Recognition of a Nudix hydrolase domain by a helical minibinder

The target was a Nudix hydrolase domain-containing protein. Its binding site consisted mainly of strands and loops, with aromatic residues and prolines lying among charged side chains.

Target sequence: MKHSAGLLLFRHTDLGLEVLLGHMGGPFFTRRDAGAWTVPKGEYDPEEPAWDAARREFQEELGLEPPDGEAVPLGEVRQTNGKIVTAWAVEADLDPATIDPGTFRMEWPPKSGQIQEFPELDRVEWFGLDRARTVIVKAQAAFLDRLAEHST

The starting binder, a 93-residue design with four helices: SMNEEVMKLLKEAKKLYKKAKKNKARGASRKEAEDLAKKILDLIRKNSKAIYEELKDLIINKVKNTKDVAEIFDYFMSVLESLMFLMLRVLRR

This is the structural model for those sequences.
Amino acid sequence: MKHSAGLLLFRHTDLGLEVLLGHMGGPFFTRRDAGAWTVPKGEYDPEEPAWDAARREFQEELGLEPPDGEAVPLGEVRQTNGKIVTAWAVEADLDPATIDPGTFRMEWPPKSGQIQEFPELDRVEWFGLDRARTVIVKAQAAFLDRLAEHST
Amino acid sequence: SMNEEVMKLLKEAKKLYKKAKKNKARGASRKEAEDLAKKILDLIRKNSKAIYEELKDLIINKVKNTKDVAEIFDYFMSVLESLMFLMLRVLRR
């Protein structure tokens, strides 16, 4: 069974609660919003604690130290690909322009001889919860509900 | 699922590649390459407009401009393997 762990950053604004999501990079997600935004997360091995993996993957994907502070467990969701995702919410502020994302490389287009480098997450943005629900990976929307319940 | 469809077309491309290599003069035909190209393009268009716009002309021109049909099927395998690599990254998400 495949497991990922991630951090859902949130903040309070005059217009309500906002969450930080990352847009998935690579050719499949270019110009796509619906279902293309994810909690920053990554896979980890069973011997690594999920919390440690969530912080490690945040740093790997965004190139920033994960924020310190009290973490709100959001539990697990099962994605349609069968992966179990565990997340924590952390209250923090972050300037999206400061990320230094990790990358992957592949020959693209096929047989072109061109090796392209794609960011794992090509940008992050702050979303109000209503907007976040429209763009987040479908199964992960439950994390938004659980955060909202905690933050009443 | 896209994953199942890519795997299915990759199997078909491998089969047609072997057929073309075994008997170049009488093996897999240009018609079969055209038919497989349409299936690949339909799969891509259904799953990503951006990839479709990027690859459409490359795929069409490969079929039109390549004399050796086995080379066309080899190209299709590369396309499908690249799509599978990208899908594994999506599934890892």

All structures and outcomes described here were computed, and none was confirmed by experiment. Each variant was made from the best design so far and compared with it.

1. L55Y, R89Y and R93K altered helix 3, helix 4 and the binder's tail. On the target, L55 had touched W108 and P110, R89 had met F104 and paired with E120, and R93 had paired with E61. The substitutions greatly reduced predicted binding. No reliable complex emerged, leaving the cause unclear.

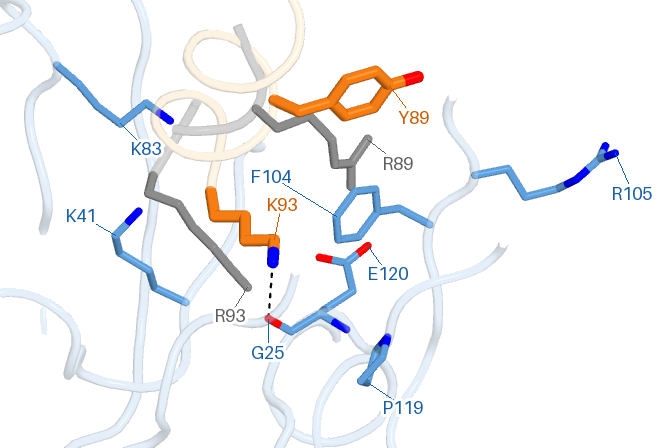
R93K and R89Y near target K41, F104 and E120, with old side chains gray, new ones orange and target residues blue. Here and below, any dashes link polar atoms that lie close in one sampled model; only those that persist from model to model count as bonds in the text.

2. E54V, V90I and R93Q changed residues that had, respectively, hydrogen-bonded to target W108, rested against target F28 and F29, and paired with target E61. With these in place, the target was predicted to be engaged far worse. I90 kept both aromatic contacts, but the hydrogen bond and salt bridge disappeared. Valine's inability to hydrogen-bond through its side chain may have contributed.

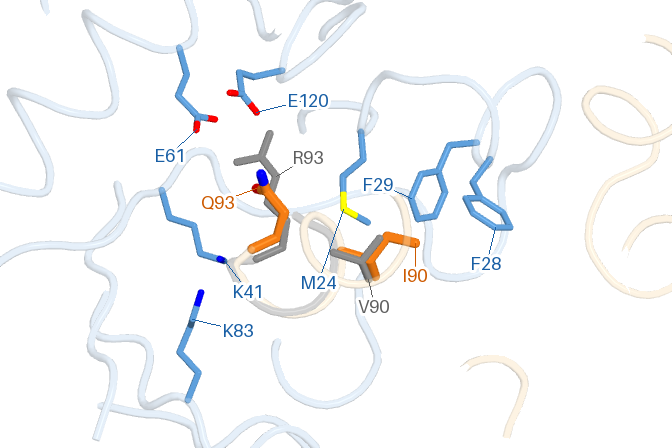
R93Q and V90I near target F28, F29, K41 and E61.

3. A50T and L55N in helix 3 accompanied V90W in helix 4. The old residues had touched target T30, W108 and P110, and F28 and F29. For predicted binding, the combination was strongly detrimental. The binder shifted, W90 reached target M24, G25 and A36, and binder E54 lost hold of target W108. The bulky indole may have forced this rearrangement.

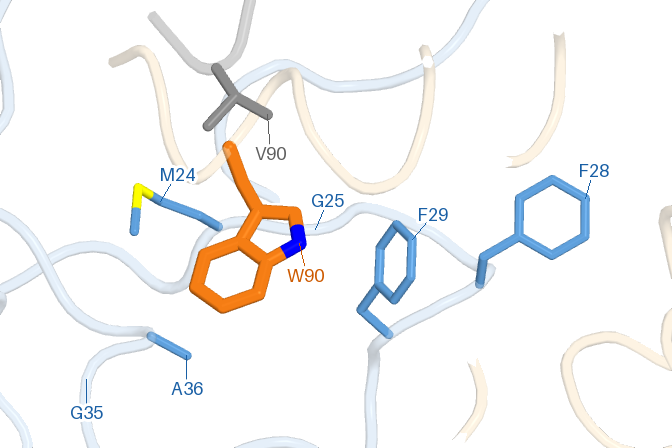
V90W near target M24, F28, F29 and A36.

4. L55A, L58A and Y75K replaced side chains of helices 3 and 4 that had covered the target loop from W108 to K111. The modelled interaction suffered severely. The binder could not be placed with confidence, plausibly because two alanines and a lysine offered that loop too little nonpolar surface.

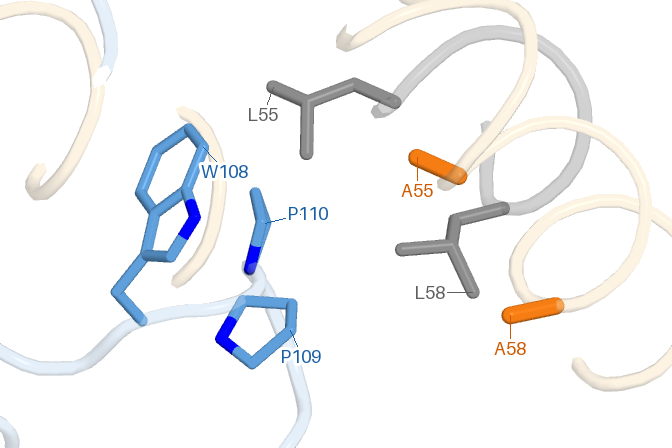
L55A and L58A beside target W108, P109 and P110.

5. S48N, in a loop, and L83K, in helix 4, changed residues that had only grazed target F28, while L58D replaced a leucine lying against target P109. Computationally, this variant bound very unfavorably compared with the starting design. Its position was uncertain, but charges at formerly hydrophobic sites may have disturbed the interface or the binder's fold.

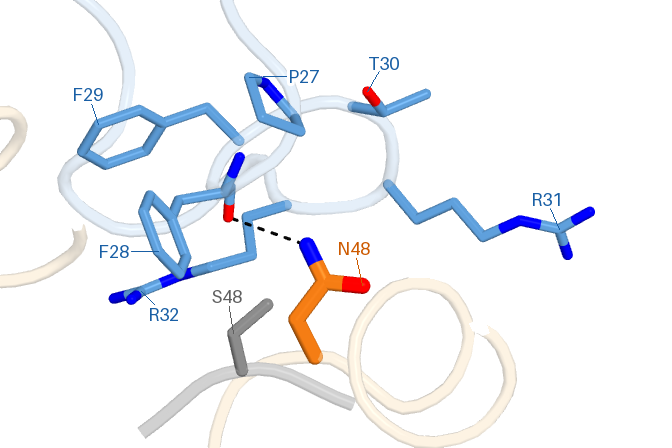
S48N beside the target segment from P27 to R32.

6. M2Q in helix 1 came with R89G and R93V. M2 had touched target F28, and the arginines had paired with target E120 and E61. The computed outcome was negative for binding. Q2 settled against target F29, R32, G35 and A36, and V93 against target E120 and L121. G89 lost the salt bridge and scarcely reached target F104, which perhaps outweighed those gains.

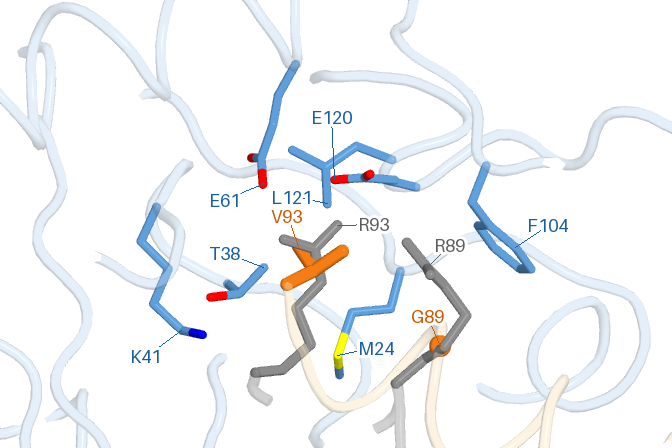
R93V and R89G near target E61, F104, E120 and L121.

7. K49P, R92K and R93M altered the start of helix 3 and the C-terminal end. K49 had lacked a steady partner, R92 had made a backbone hydrogen bond with target K83, and R93 had touched target M24 while pairing with E61. The substitutions boosted predicted binding and were carried forward. P49 brushed target R31, K92 reached target E43, and M93 lay against target M24 and L121. Nonpolar packing may have compensated for the lost salt bridge, although no substitution was tested alone.

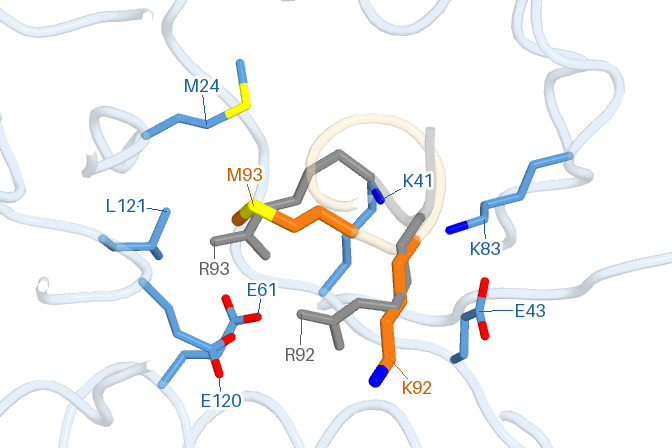
R93M and R92K near target M24, E43, E61 and L121.

8. A50D changed a helix 3 residue that had lightly touched target P27, T30 and R31, and D74R reversed a helix 4 charge paired with target K111. With both in place, modelled engagement improved, and both were kept. D50 formed a salt bridge with target R31, replacing one from binder E53, while R74 sat near the like charge of target K111. The new pairing probably mattered more than that repulsion.

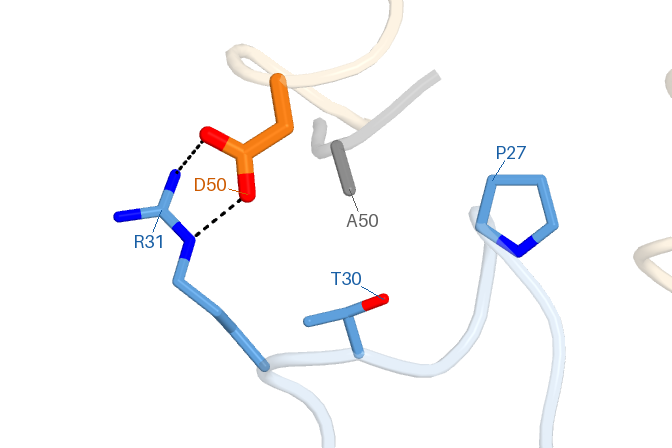
A50D beside target P27, T30 and R31.

9. S78E, S82Y and V90M enlarged helix 4 residues that had touched, in turn, target K111, W108, and M24 with F29. For computed binding, the set was highly detrimental. No dependable arrangement was found; this helix face may have lain too close to the target to accept larger groups.

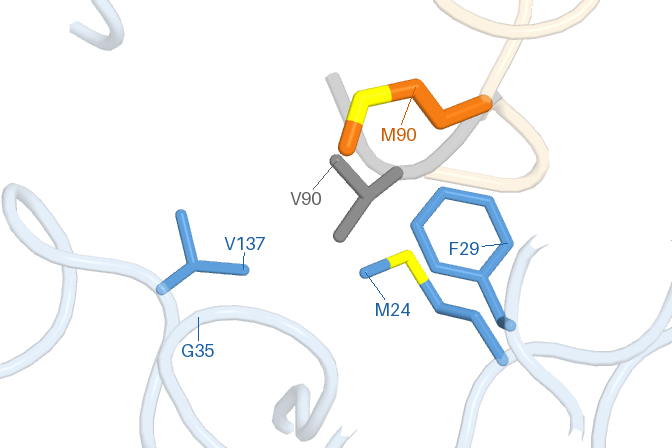
V90M near target M24, F29 and G35.

10. L86V and V90R altered helix 4, where L86 had nestled among target P27, F104, M106 and W108, and V90 against target M24 and F29. The predicted interaction suffered greatly. Without a trustworthy structure, the reason could only be inferred: valine might have left a cavity, and arginine brought charge to a hydrophobic patch.

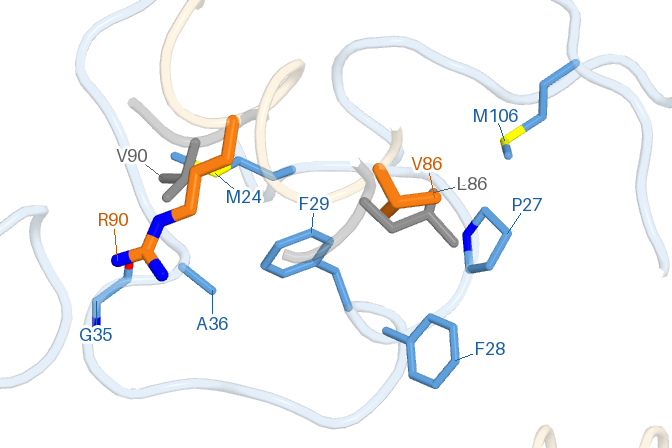
L86V and V90R near target M24, P27, F29 and M106.

11. M87A, R89E and K92E lay late in helix 4. M87 had touched target F28, R89 had paired with target E120, and K92 had shared a backbone hydrogen bond with target K83. Computationally, the variant bound much less favorably than the best design so far. E92 gained a salt bridge to target K83, but E89 and E92 faced target E120 and E43, and A87 hardly reached target F28. Repulsion and lost packing were both plausible causes.

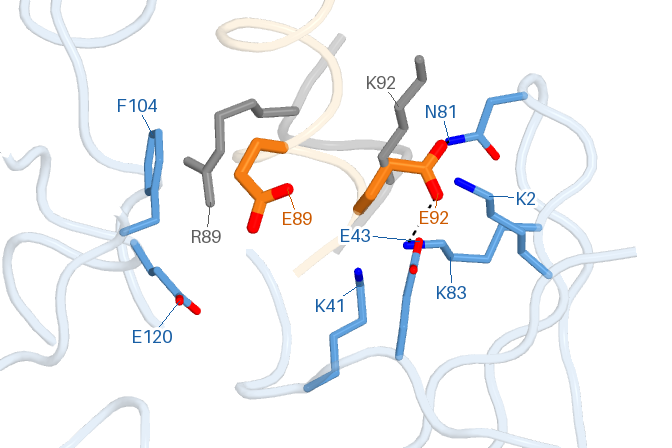
K92E and R89E near target E43, K83, F104 and E120.

12. P49E and S78A replaced a proline that had skimmed target R31 and a serine resting on target K111. The computed result was strongly negative for binding. E49 found no lasting partner, A78 kept its contact, and binder L55 and L91 lost contacts with target P109 and Q79 as others formed. These modest changes did not explain so large a loss.

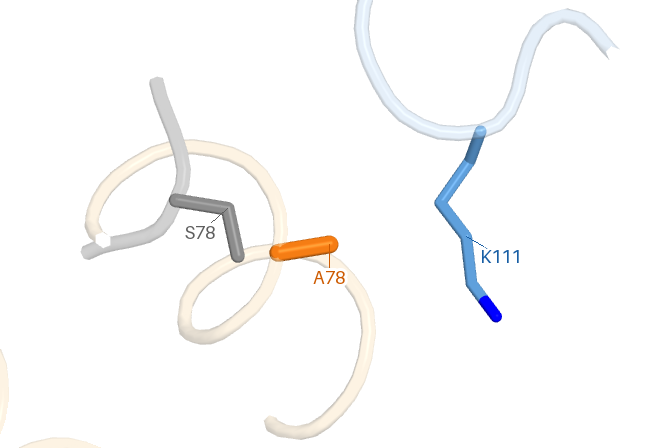
S78A beside target K111.

13. V79P and K92F changed helix 4 residues that had touched target P110 and made a backbone hydrogen bond with target K83. Together they sharply reduced expected binding. No credible complex was obtained. Proline, which lacks a backbone amide hydrogen, may have disrupted the helix carrying much of the interface.

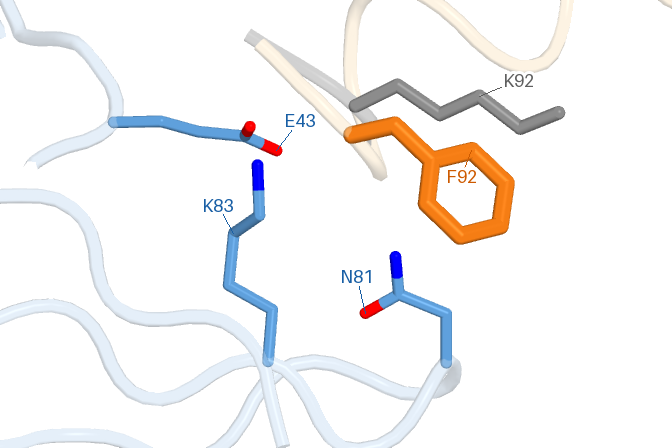
K92F near target E43, N81 and K83.

14. R74L, R89H and L91K all fell in helix 4. R74 had sat near target K111, R89 had paired with target E120, and L91 had engaged target Q79 and N81. With these substitutions, predicted engagement was far poorer. L74 made no steady contact, H89 kept target F104 but lost the salt bridge, and K91 left target Q79. Those losses seemingly exceeded any relief from repulsion.

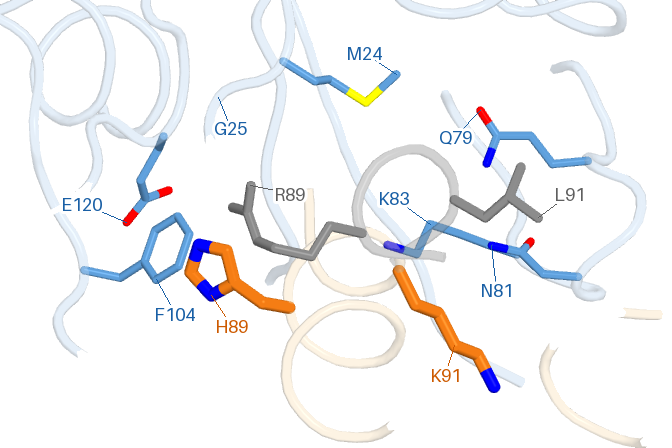
L91K and R89H near target Q79, N81, F104 and E120.

15. M2F came with the reversions R74D and K92R. M2 had touched target F28, R74 had neighbored target K111, and K92 had bonded to target K83. For predicted binding, the combination was beneficial, and it was carried forward. F2 lay against target F29, R32, G35 and A36, while binder N3, E5 and V6 gained target T80, R32 and F29. D74 had no steady partner, and R92 kept the backbone bond. Fuller use of helix 1 or removal of the repulsion may have helped, although similar helix 1 contacts had not rescued variant 6.

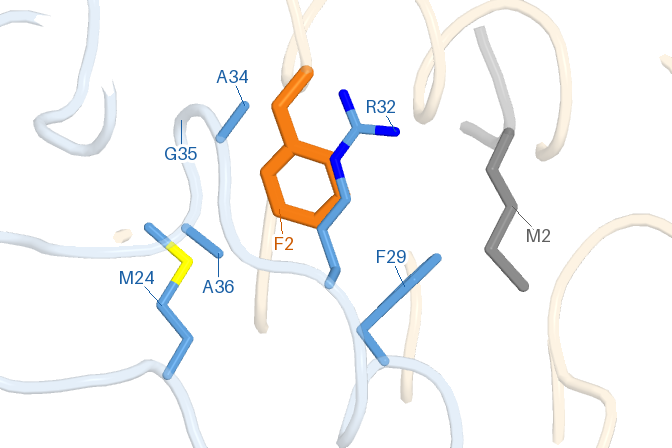
M2F near target F29, R32, G35 and A36, with the old binder laid onto the new pose.

16. S1W, N47W and S48M enlarged the binder's first residue, which had grazed target K138, and two residues around the end of helix 2 that had touched target F28. S48 had also hydrogen-bonded to that residue's backbone. The modelled interaction suffered badly. No placement was reliable, possibly because of crowding and the loss of the S48 hydroxyl.

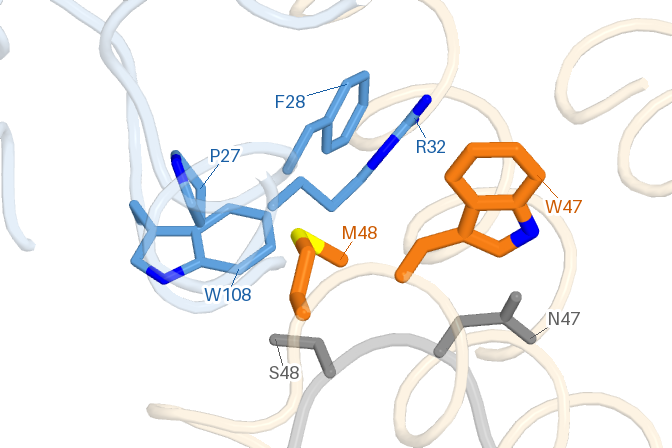
S48M and N47W near target P27, F28, R32 and W108.

17. L55I and F85Y changed a helix 3 residue touching target W108 and a helix 4 residue touching target F104 and M106. Computationally, the variant bound comparably to the best design so far, which was retained. Both new side chains kept the same partners, suggesting that these sites tolerated groups of similar size and character.

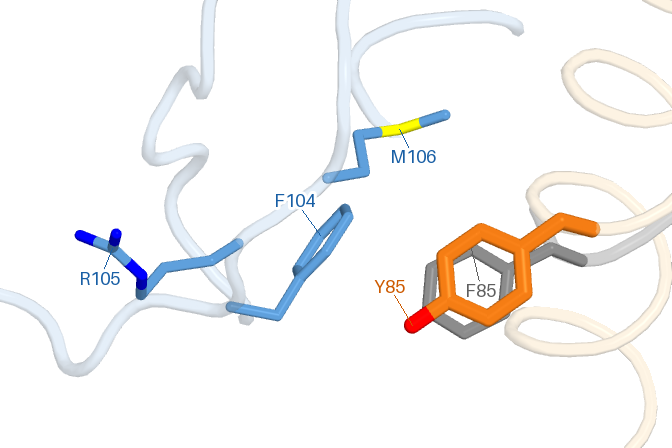
F85Y beside target F104, R105 and M106.

The best design overall was variant 15, which differed from the start by M2F, K49P, A50D and R93M. Its interface was modelled with confidence, and its predicted binding was far better than that of the starting design.

Final sequence: SFNEEVMKLLKEAKKLYKKAKKNKARGASRKEAEDLAKKILDLIRKNSPDIYEELKDLIINKVKNTKDVAEIFDYFMSVLESLMFLMLRVLRM

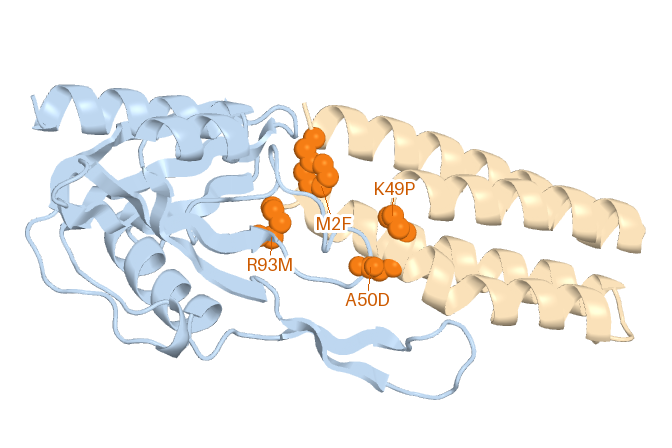
The final complex, with the target pale blue, the binder pale orange and side chains that differ from the start as orange spheres.

The predictions favored a binder that covered two hydrophobic stretches of the target, P27 to F29 and F104 to P110. Binder I51, L55, L58, V79, L83, F85, L86, M87 and V90 supplied the nonpolar surface, with small serines at 78 and 82. Around it, the favored design placed an acid at 50 for target R31, arginine at 89 for target E120, and hydrogen-bonding side chains at 48 and 54 for the target's F28 backbone and W108. Phenylalanine at 2, proline at 49 and methionine at 93 belonged to favorable combinations, though their separate contributions remained unknown.

The predictions disfavored combinations that enlarged V90, replaced R89, shortened the interface leucines or made them polar, added bulk beside target F28, or put proline within helix 4. Salt bridges were not equally valuable: those to target E61 and K111 were lost as predicted binding improved, whereas every favored design kept the arginine facing target E120.